The surface this antibody Fv covered on a DUF3168 domain-containing protein from Pseudomonas was a patch of strands and loops, with charged side chains lying beside a small glycine-rich stretch. All structures and binding outcomes here were computed, not measured.

Target sequence: MASQFDALMQQADDVLFRTFGEAGGCTYTAPGGAAAPVAVEVIVNRNAQVAGADGLFYTVQFLAELRLHQISPKRDGLLSLPDGRYRLEKPVDSDGLVERWSLLPVR

Starting Fv, the first lead: VH: EVQLQQSGADLVKPGASVKLSCTASGFSITDNYMHWVKQRPEQGLEWIGRILAYDGSTKYDPKFQGKATITTDTSSNTAYLQLSSLTSEDTAVYYCASEEAPSPDAFDYWGQGTSVTVSS VL: DIQMTQSPASLSASVGETVTITCRASGNIGNELAWYQQKQGKSPQLLVYSASNLADGVPSRFSGSGSGTQYSLKINSLQPEDFGSYYCQHLYSYPFTFGGGTKLEIK

Structure prediction before any mutation:
Amino acid sequence: MASQFDALMQQADDVLFRTFGEAGGCTYTAPGGAAAPVAVEVIVNRNAQVAGADGLFYTVQFLAELRLHQISPKRDGLLSLPDGRYRLEKPVDSDGLVERWSLLPVR
Amino acid sequence: EVQLQQSGADLVKPGASVKLSCTASGFSITDNYMHWVKQRPEQGLEWIGRILAYDGSTKYDPKFQGKATITTDTSSNTAYLQLSSLTSEDTAVYYCASEEAPSPDAFDYWGQGTSVTVSS
Amino acid sequence: DIQMTQSPASLSASVGETVTITCRASGNIGNELAWYQQKQGKSPQLLVYSASNLADGVPSRFSGSGSGTQYSLKINSLQPEDFGSYYCQHLYSYPFTFGGGTKLEIK
Repeated sequence: MASQFDALMQQADDVLFRTFGEAGGCTYTAPGGAAAPVAVEVIVNRNAQVAGADGLFYTVQFLAELRLHQISPKRDGLLSLPDGRYRLEKPVDSDGLVERWSLLPVR
Repeated sequence: EVQLQQSGADLVKPGASVKLSCTASGFSITDNYMHWVKQRPEQGLEWIGRILAYDGSTKYDPKFQGKATITTDTSSNTAYLQLSSLTSEDTAVYYCASEEAPSPDAFDYWGQGTSVTVSS
Repeated sequence: DIQMTQSPASLSASVGETVTITCRASGNIGNELAWYQQKQGKSPQLLVYSASNLADGVPSRFSGSGSGTQYSLKINSLQPEDFGSYYCQHLYSYPFTFGGGTKLEIK
């Protein structure tokens, strides 16, 4: 059973993803031959500033926010968005409900 | 039973190329990453790179970019490592290993290793 | 690229002793760490994945722990079959580098 805090944060995330998320039709496909695409809600921040391990900020060209109740994001997973396809590169951080990942575009 | 069977030892001359093979049985390589690892005498393990056999995509450690080429043949369930422009630094045992996609993140099965000796 | 610093490089111990091997990553690897055992003349074998999960068939006297940049492998009550070399590896982002290894020898 999720905590009351987790339930409230998920409700807040529902609003954020509805408001700021990419248009419908986004899918995530896990790496591997048997994986099927899963519909996802995703927020993509372009040229996002992220704090590095040295305390200095660095720019992530494509930073995706992914909901963990929808998918379990993995390195090399494929994210199909309205503007193109992307591979998940590195996890950046997680709050247990949303996980942020850098993306690499795929032609 | 799951097994990765590697090709036999090679003795090669400097400047030549060699192509090592790694044939899987008991599973399909299309469901896996296939990795290659180098171990020189009295040295540790070095990750060379990997191929995701499903889509053929590769990643290499920068130290091996241009030295190593990883390919697969899904019809024979085999991964390959080609090493070019061989030098004495390439004398080592080379292992193949599988990693199930998408998880867990670890090298589950290892081949027996192939010894490559580059003689002057 | 993330570098793995493994210590000690060599270790002598007697059957029945408890030993601990450590790995430090140059950046946070999010528990994406594996431990391998390599006996003399043999290929490596997986012991631990995801920092703390024992692979199938690995005795419970092995345990992995840690988070962030600091990780440990503990071997309780050493047995004769435990002597050999041990390697950590991160699987957080490419390239997947190994630690330098620890040779565990019988005293």

Numbering runs sequentially along each chain. H: and L: mark the binder's heavy and light chains, and unprefixed residues belong to the target. In the starting model, target R75 met H:E99, H:D105 and CDR-L3, while D76 was held by H:Y33, H:R50 and L:Y94.

The first variant was H:L52->D/H:E99->L/L:F96->D. H:L52 in CDR-H2 had grazed P31, H:E99 in CDR-H3 had formed a salt bridge with R75, and L:F96 in CDR-L3 had packed against that same arginine. In simulations, the variant was predicted to bind far less favorably than the current lead. No reliable pose emerged. Removing a charge partner of R75 while putting acids in place of hydrophobic residues may have been too disruptive, but the mutations could not be judged separately.

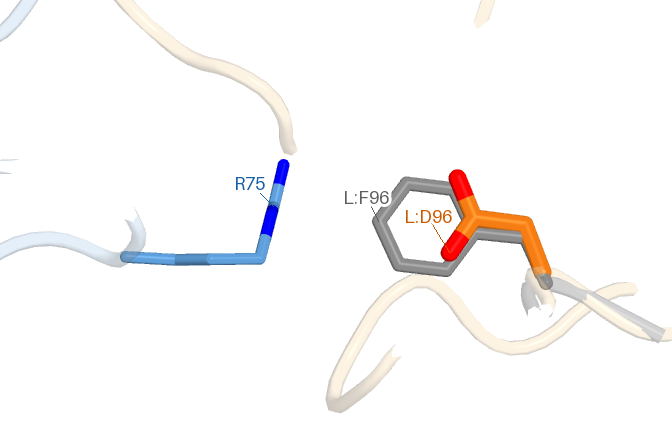
L:F96->D near R75, with the variant laid onto the earlier design's pose; in the close-ups, old side chains are gray, new ones orange and target residues blue. In every panel, a dashed line is a polar contact in that particular model; the discussion ignores those that don't recur across predictions.

Next came H:Y54->M/H:D105->S/L:Y92->F. H:Y54 in CDR-H2 had rested on G32 and G33, H:D105 in CDR-H3 had paired with R75, and L:Y92 in CDR-L3 had packed on P91 and hydrogen-bonded to its backbone. Binding was predicted to be much weaker. The placement was again uncertain, and the lost carboxylate and hydroxyl were only possible culprits.

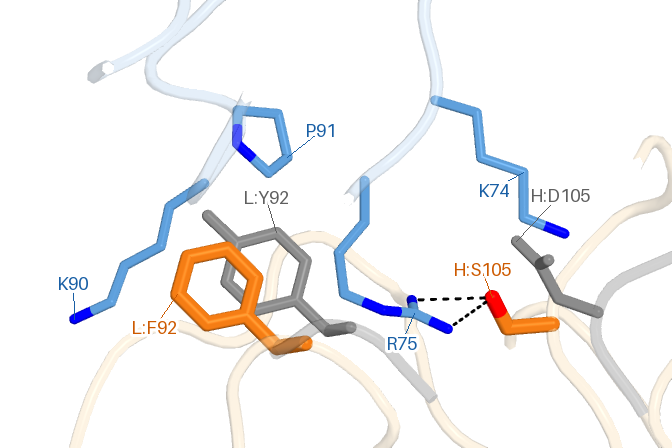
L:Y92->F and H:D105->S, with K74, R75, K90 and P91.

H:Y54->M/H:A101->V replaced the same tyrosine over G32 and G33, along with a CDR-H3 alanine that had just brushed P31 and G32. This Fv was expected to bind far less avidly than the current lead. Without a trustworthy pose, the contacts offered no explanation, and neither mutation could be singled out.

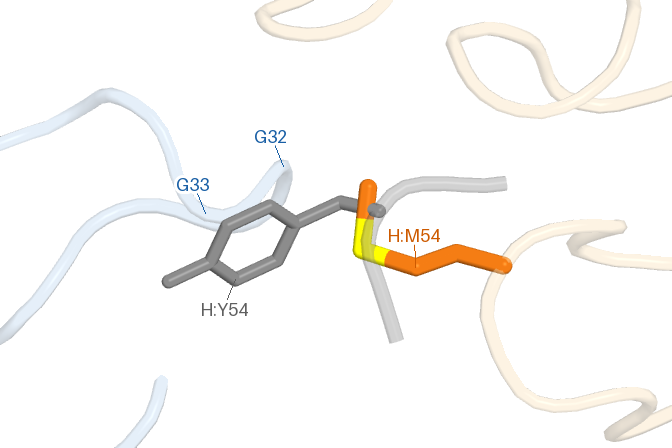
H:Y54->M beside G32 and G33.

L:G30->F put a side chain on a CDR-L1 position that had made no consistent contact. The prediction was enhanced binding, and this became the current lead. The phenylalanine lay across P91, V92 and D93, probably burying strand surface that glycine could not reach. Elsewhere H:P104 gained packing on K74, while the H:D55–R87 and H:D105–R75 salt bridges and the H:P102 contact with P31 dropped out.

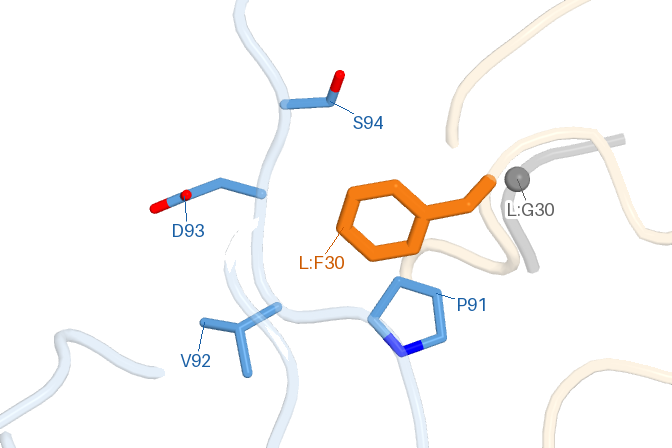
L:G30->F with P91, V92, D93 and S94.

H:D55->E/L:F30->M changed a CDR-H2 aspartate that now scarcely reached R87, together with the phenylalanine on P91, V92 and D93. The modelled complex was more favorable, and both mutations were carried forward. Methionine covered the same patch, and glutamate formed a salt bridge with R87. Its extra methylene plausibly supplied the missing reach, although this pair alone could not apportion the credit.

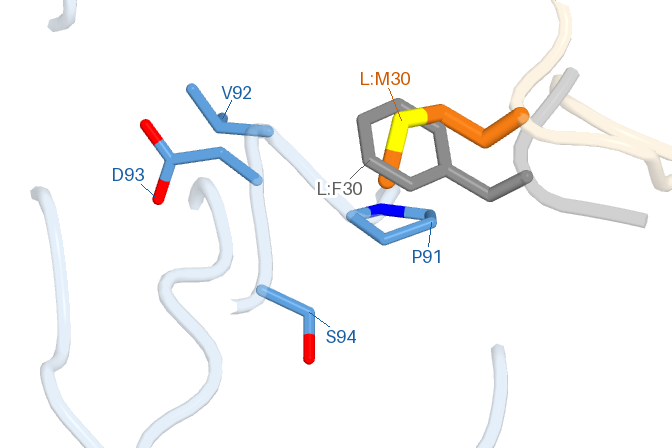
L:F30->M with P91, V92, D93 and S94.

H:Y54->H tested a smaller ring against G32 and G33. Predicted binding was on par with the current lead, which stayed in place. Histidine packed on both glycines, suggesting that this contact did not specifically require tyrosine.

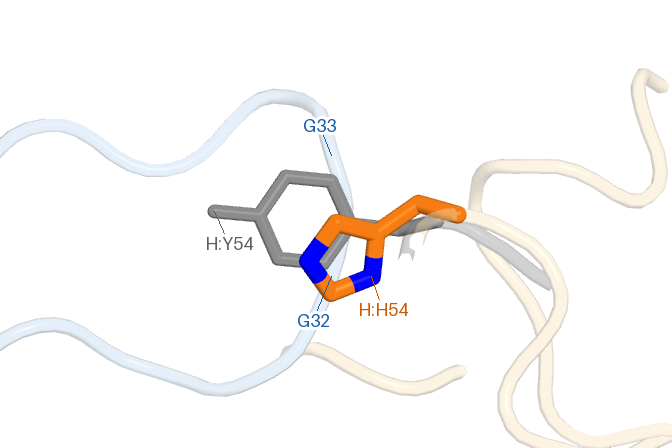
H:Y54->H beside G32 and G33.

L:S93->R replaced a CDR-L3 serine that had packed against K90. The variant was expected to bind much less avidly. Arginine still touched K90, but brought its positive charge close to the lysine's, and repulsion was the likely cost. H:P104 also came off R75. A new hydrogen bond from H:D31 to the A34 backbone and an H:D105–K74 salt bridge apparently did not compensate.

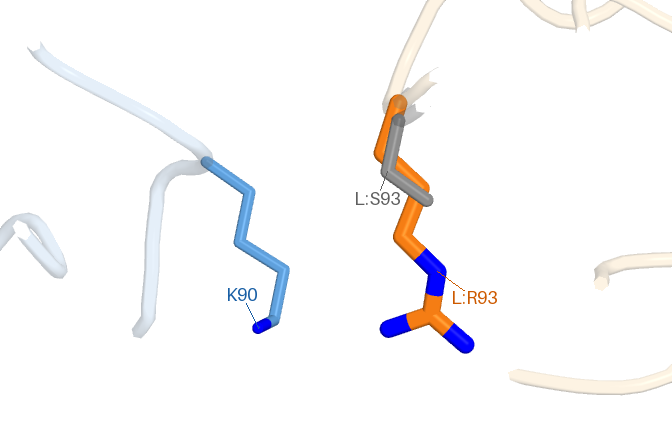
L:S93->R next to K90.

H:Y54->S removed the ring lying over G32 and G33 altogether. The computed effect on binding was negligible, and the lead was kept. Serine touched only G32, so the aromatic packing seemed to contribute little in this background.

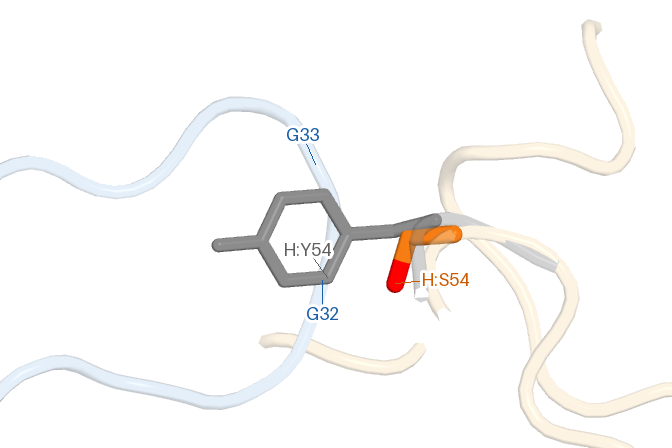
H:Y54->S beside G32 and G33.

H:E55->Q/H:A101->L altered the glutamate paired with R87 and the alanine now packed on P31. The variant was predicted to bind less favorably than the current lead. Glutamine lay against R87 and hydrogen-bonded to the D76 backbone, while leucine stayed on P31. H:E99 and H:D105 gained salt bridges to K74, but H:P104 left K74 and R75. Losing the charge pair with R87 was a reasonable explanation, though the bulkier leucine may also have disturbed CDR-H3.

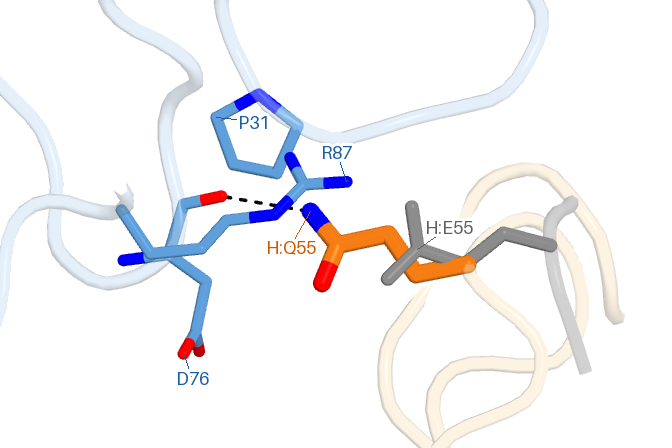
H:E55->Q with P31, D76 and R87.

In H:Y33->L/L:E32->K/L:F96->L, the CDR-H1 tyrosine had packed on D76 and hydrogen-bonded to it, the CDR-L1 glutamate had lacked a regular partner, and the phenylalanine had packed on R75. Stronger binding was predicted, making this the current lead. H:L33 gave up the hydrogen bond but touched both P31 and D76, L:L96 remained on R75, and L:K32 only grazed P91. H:E99 gained packing and a salt bridge with K74, and H:D31 bonded to the A34 backbone, while H:P104 lost K74 and R75. The smaller leucines may have let the loops settle better, but no mutation was tested alone.

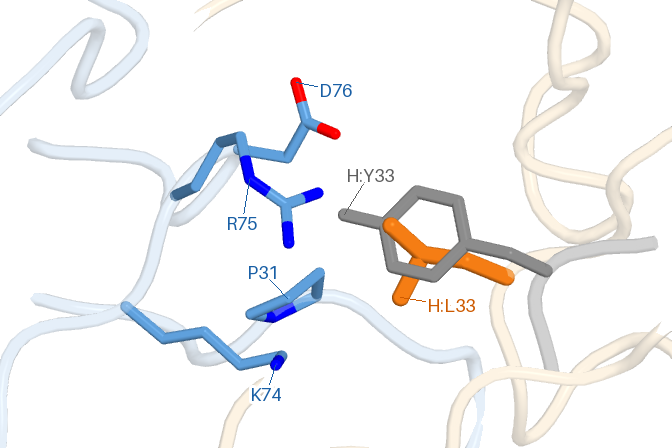
H:Y33->L with P31, K74, R75 and D76.

H:S103->G stripped the side chain from a CDR-H3 residue whose backbone hydrogen-bonded to K74. Modelled binding was essentially unchanged, and serine was retained. The bond survived, as one would expect of a main-chain interaction. New contacts from H:P102 to A30 and from the H:P104 backbone to K74 brought no evident benefit.

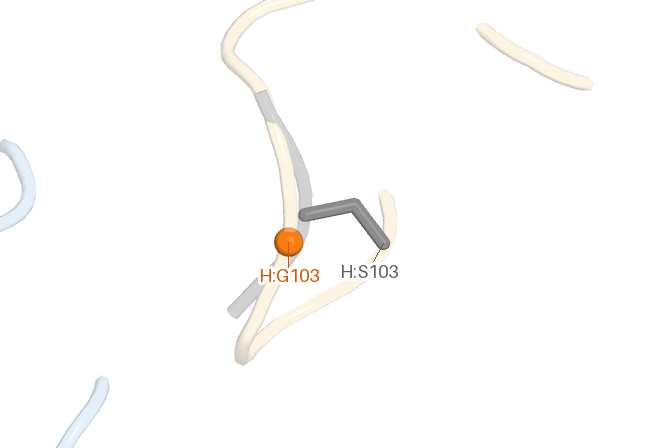
H:S103->G, with no target residue close enough to be drawn.

H:T30->V/H:L52->G/L:Y92->I came next. H:T30 in CDR-H1 had shared a main-chain hydrogen bond with G33, H:L52 had lightly touched D76 and R87, and L:Y92 had packed on K90 and P91 while bonding to the P91 backbone. This Fv was expected to bind less avidly than the current lead. Valine kept the G33 bond, glycine made no lasting contact, and isoleucine kept the packing without the hydrogen bond. H:L33 also lost P31, and H:Y54 lost G32. Either the missing tyrosine hydroxyl or loosened heavy-chain loops could have been responsible.

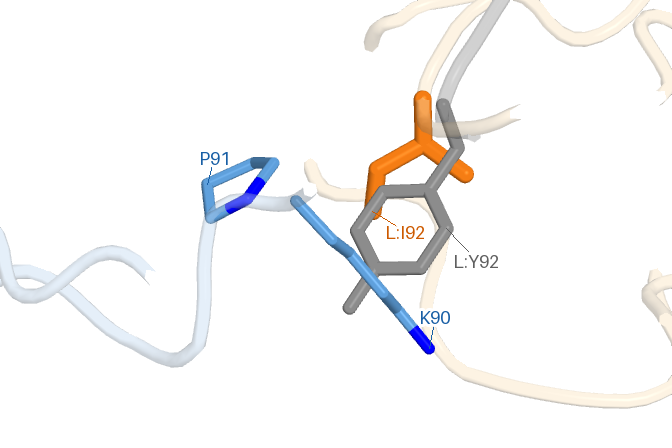
L:Y92->I with K90 and P91.

H:Y54->A/L:M30->F changed the tyrosine on G32 and G33 and the methionine on P91, V92 and D93. The prediction was no real change, so the lead stood. Alanine hardly reached the glycines, phenylalanine covered the methionine's patch, and H:D31 exchanged its hydrogen bond to A34 for packing. Again the ring at H:54 appeared dispensable.

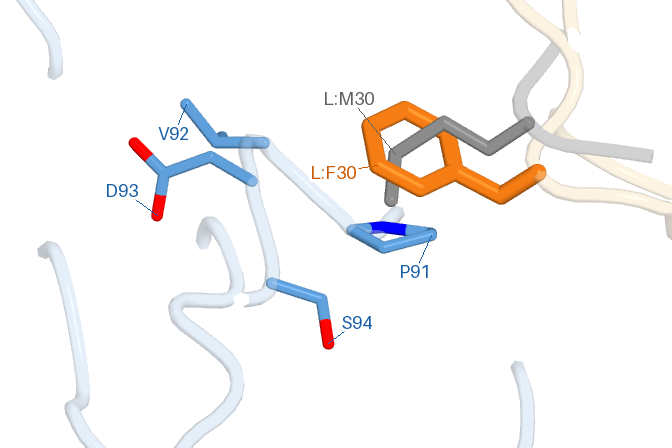
L:M30->F, from the variant with H:Y54->A, with P91, V92, D93 and S94.

H:S57->N/L:M30->F combined the same replacement over P91, V92 and D93 with a mutation at a CDR-H2 serine that had no stable target contact. In simulations, its computed binding was about as favorable as the current lead's, and it was not adopted. Asparagine found no partner either and phenylalanine kept the existing contacts, which probably explained the indifference.

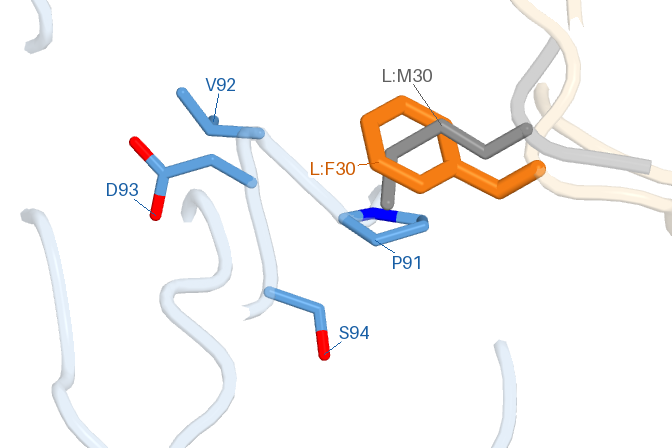
L:M30->F, from the variant with H:S57->N, with P91, V92, D93 and S94.

L:M30->F was also tried alone, replacing the methionine packed on P91, V92 and D93. Predicted binding was comparable, and methionine stayed. Phenylalanine occupied the same surface, although H:E99 lost its packing on K74. The two side chains looked interchangeable here, which suggested that the earlier gain from H:D55->E/L:F30->M had come mainly from the glutamate.

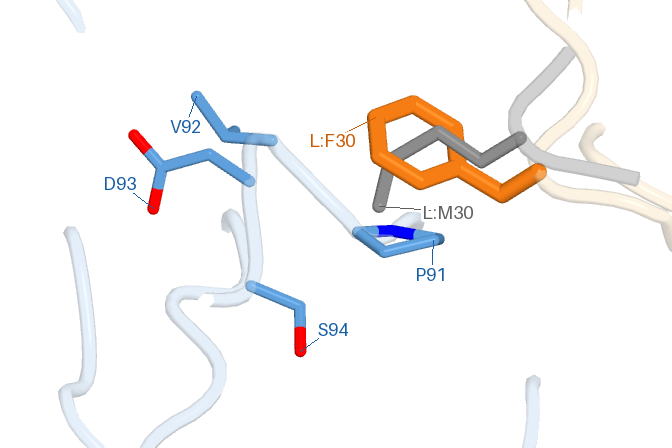
L:M30->F alone, with P91, V92, D93 and S94.

The best design overall therefore carried H:Y33->L/H:D55->E/L:G30->M/L:E32->K/L:F96->L. Its interface was modelled with confidence, and it was predicted to bind far better than the starting Fv.

Final sequence: VH: EVQLQQSGADLVKPGASVKLSCTASGFSITDNLMHWVKQRPEQGLEWIGRILAYEGSTKYDPKFQGKATITTDTSSNTAYLQLSSLTSEDTAVYYCASEEAPSPDAFDYWGQGTSVTVSS VL: DIQMTQSPASLSASVGETVTITCRASGNIMNKLAWYQQKQGKSPQLLVYSASNLADGVPSRFSGSGSGTQYSLKINSLQPEDFGSYYCQHLYSYPLTFGGGTKLEIK

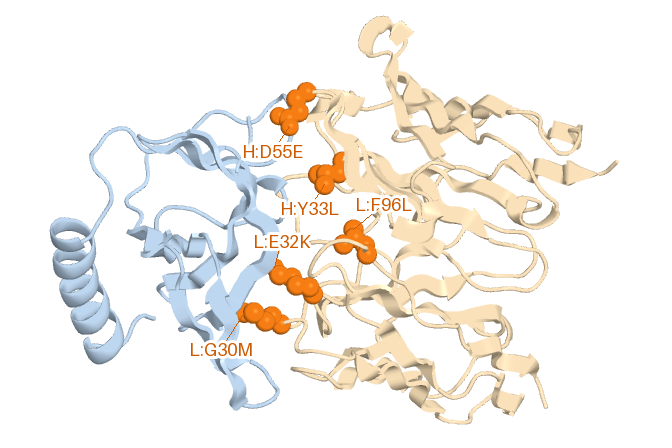
The whole final complex, with the target in pale blue, the binder in pale orange and side chains that differ from the start as orange spheres.

Taken together, the predictions favored a sizeable hydrophobic side chain at L:30, either methionine or phenylalanine, lying across P91, V92 and D93. They also favored matched charges: a glutamate at H:55 long enough to reach R87, acids at H:99 and H:105 facing K74 and R75, and H:R50 opposite D76, although the last three were never tested individually. Leucines at H:33 and L:96 suited the surface around P31, R75 and D76, as part of a set with L:K32. Tyrosines remained at L:92, bonding to the P91 backbone, and at L:94, engaging R75 and D76.

H:54 accepted histidine, serine or alanine, though both variants with methionine there fared badly in the models, and H:57 and H:103 tolerated the changes tried. The clearest thing to avoid was arginine at L:93 beside K90, where the small, neutral serine was preferred. More tentatively, since these mutations came only in combinations, the predictions argued against neutralizing H:55, H:99 or H:105, enlarging H:A101, or replacing H:L52, L:Y92 or the hydrophobic residue at L:96.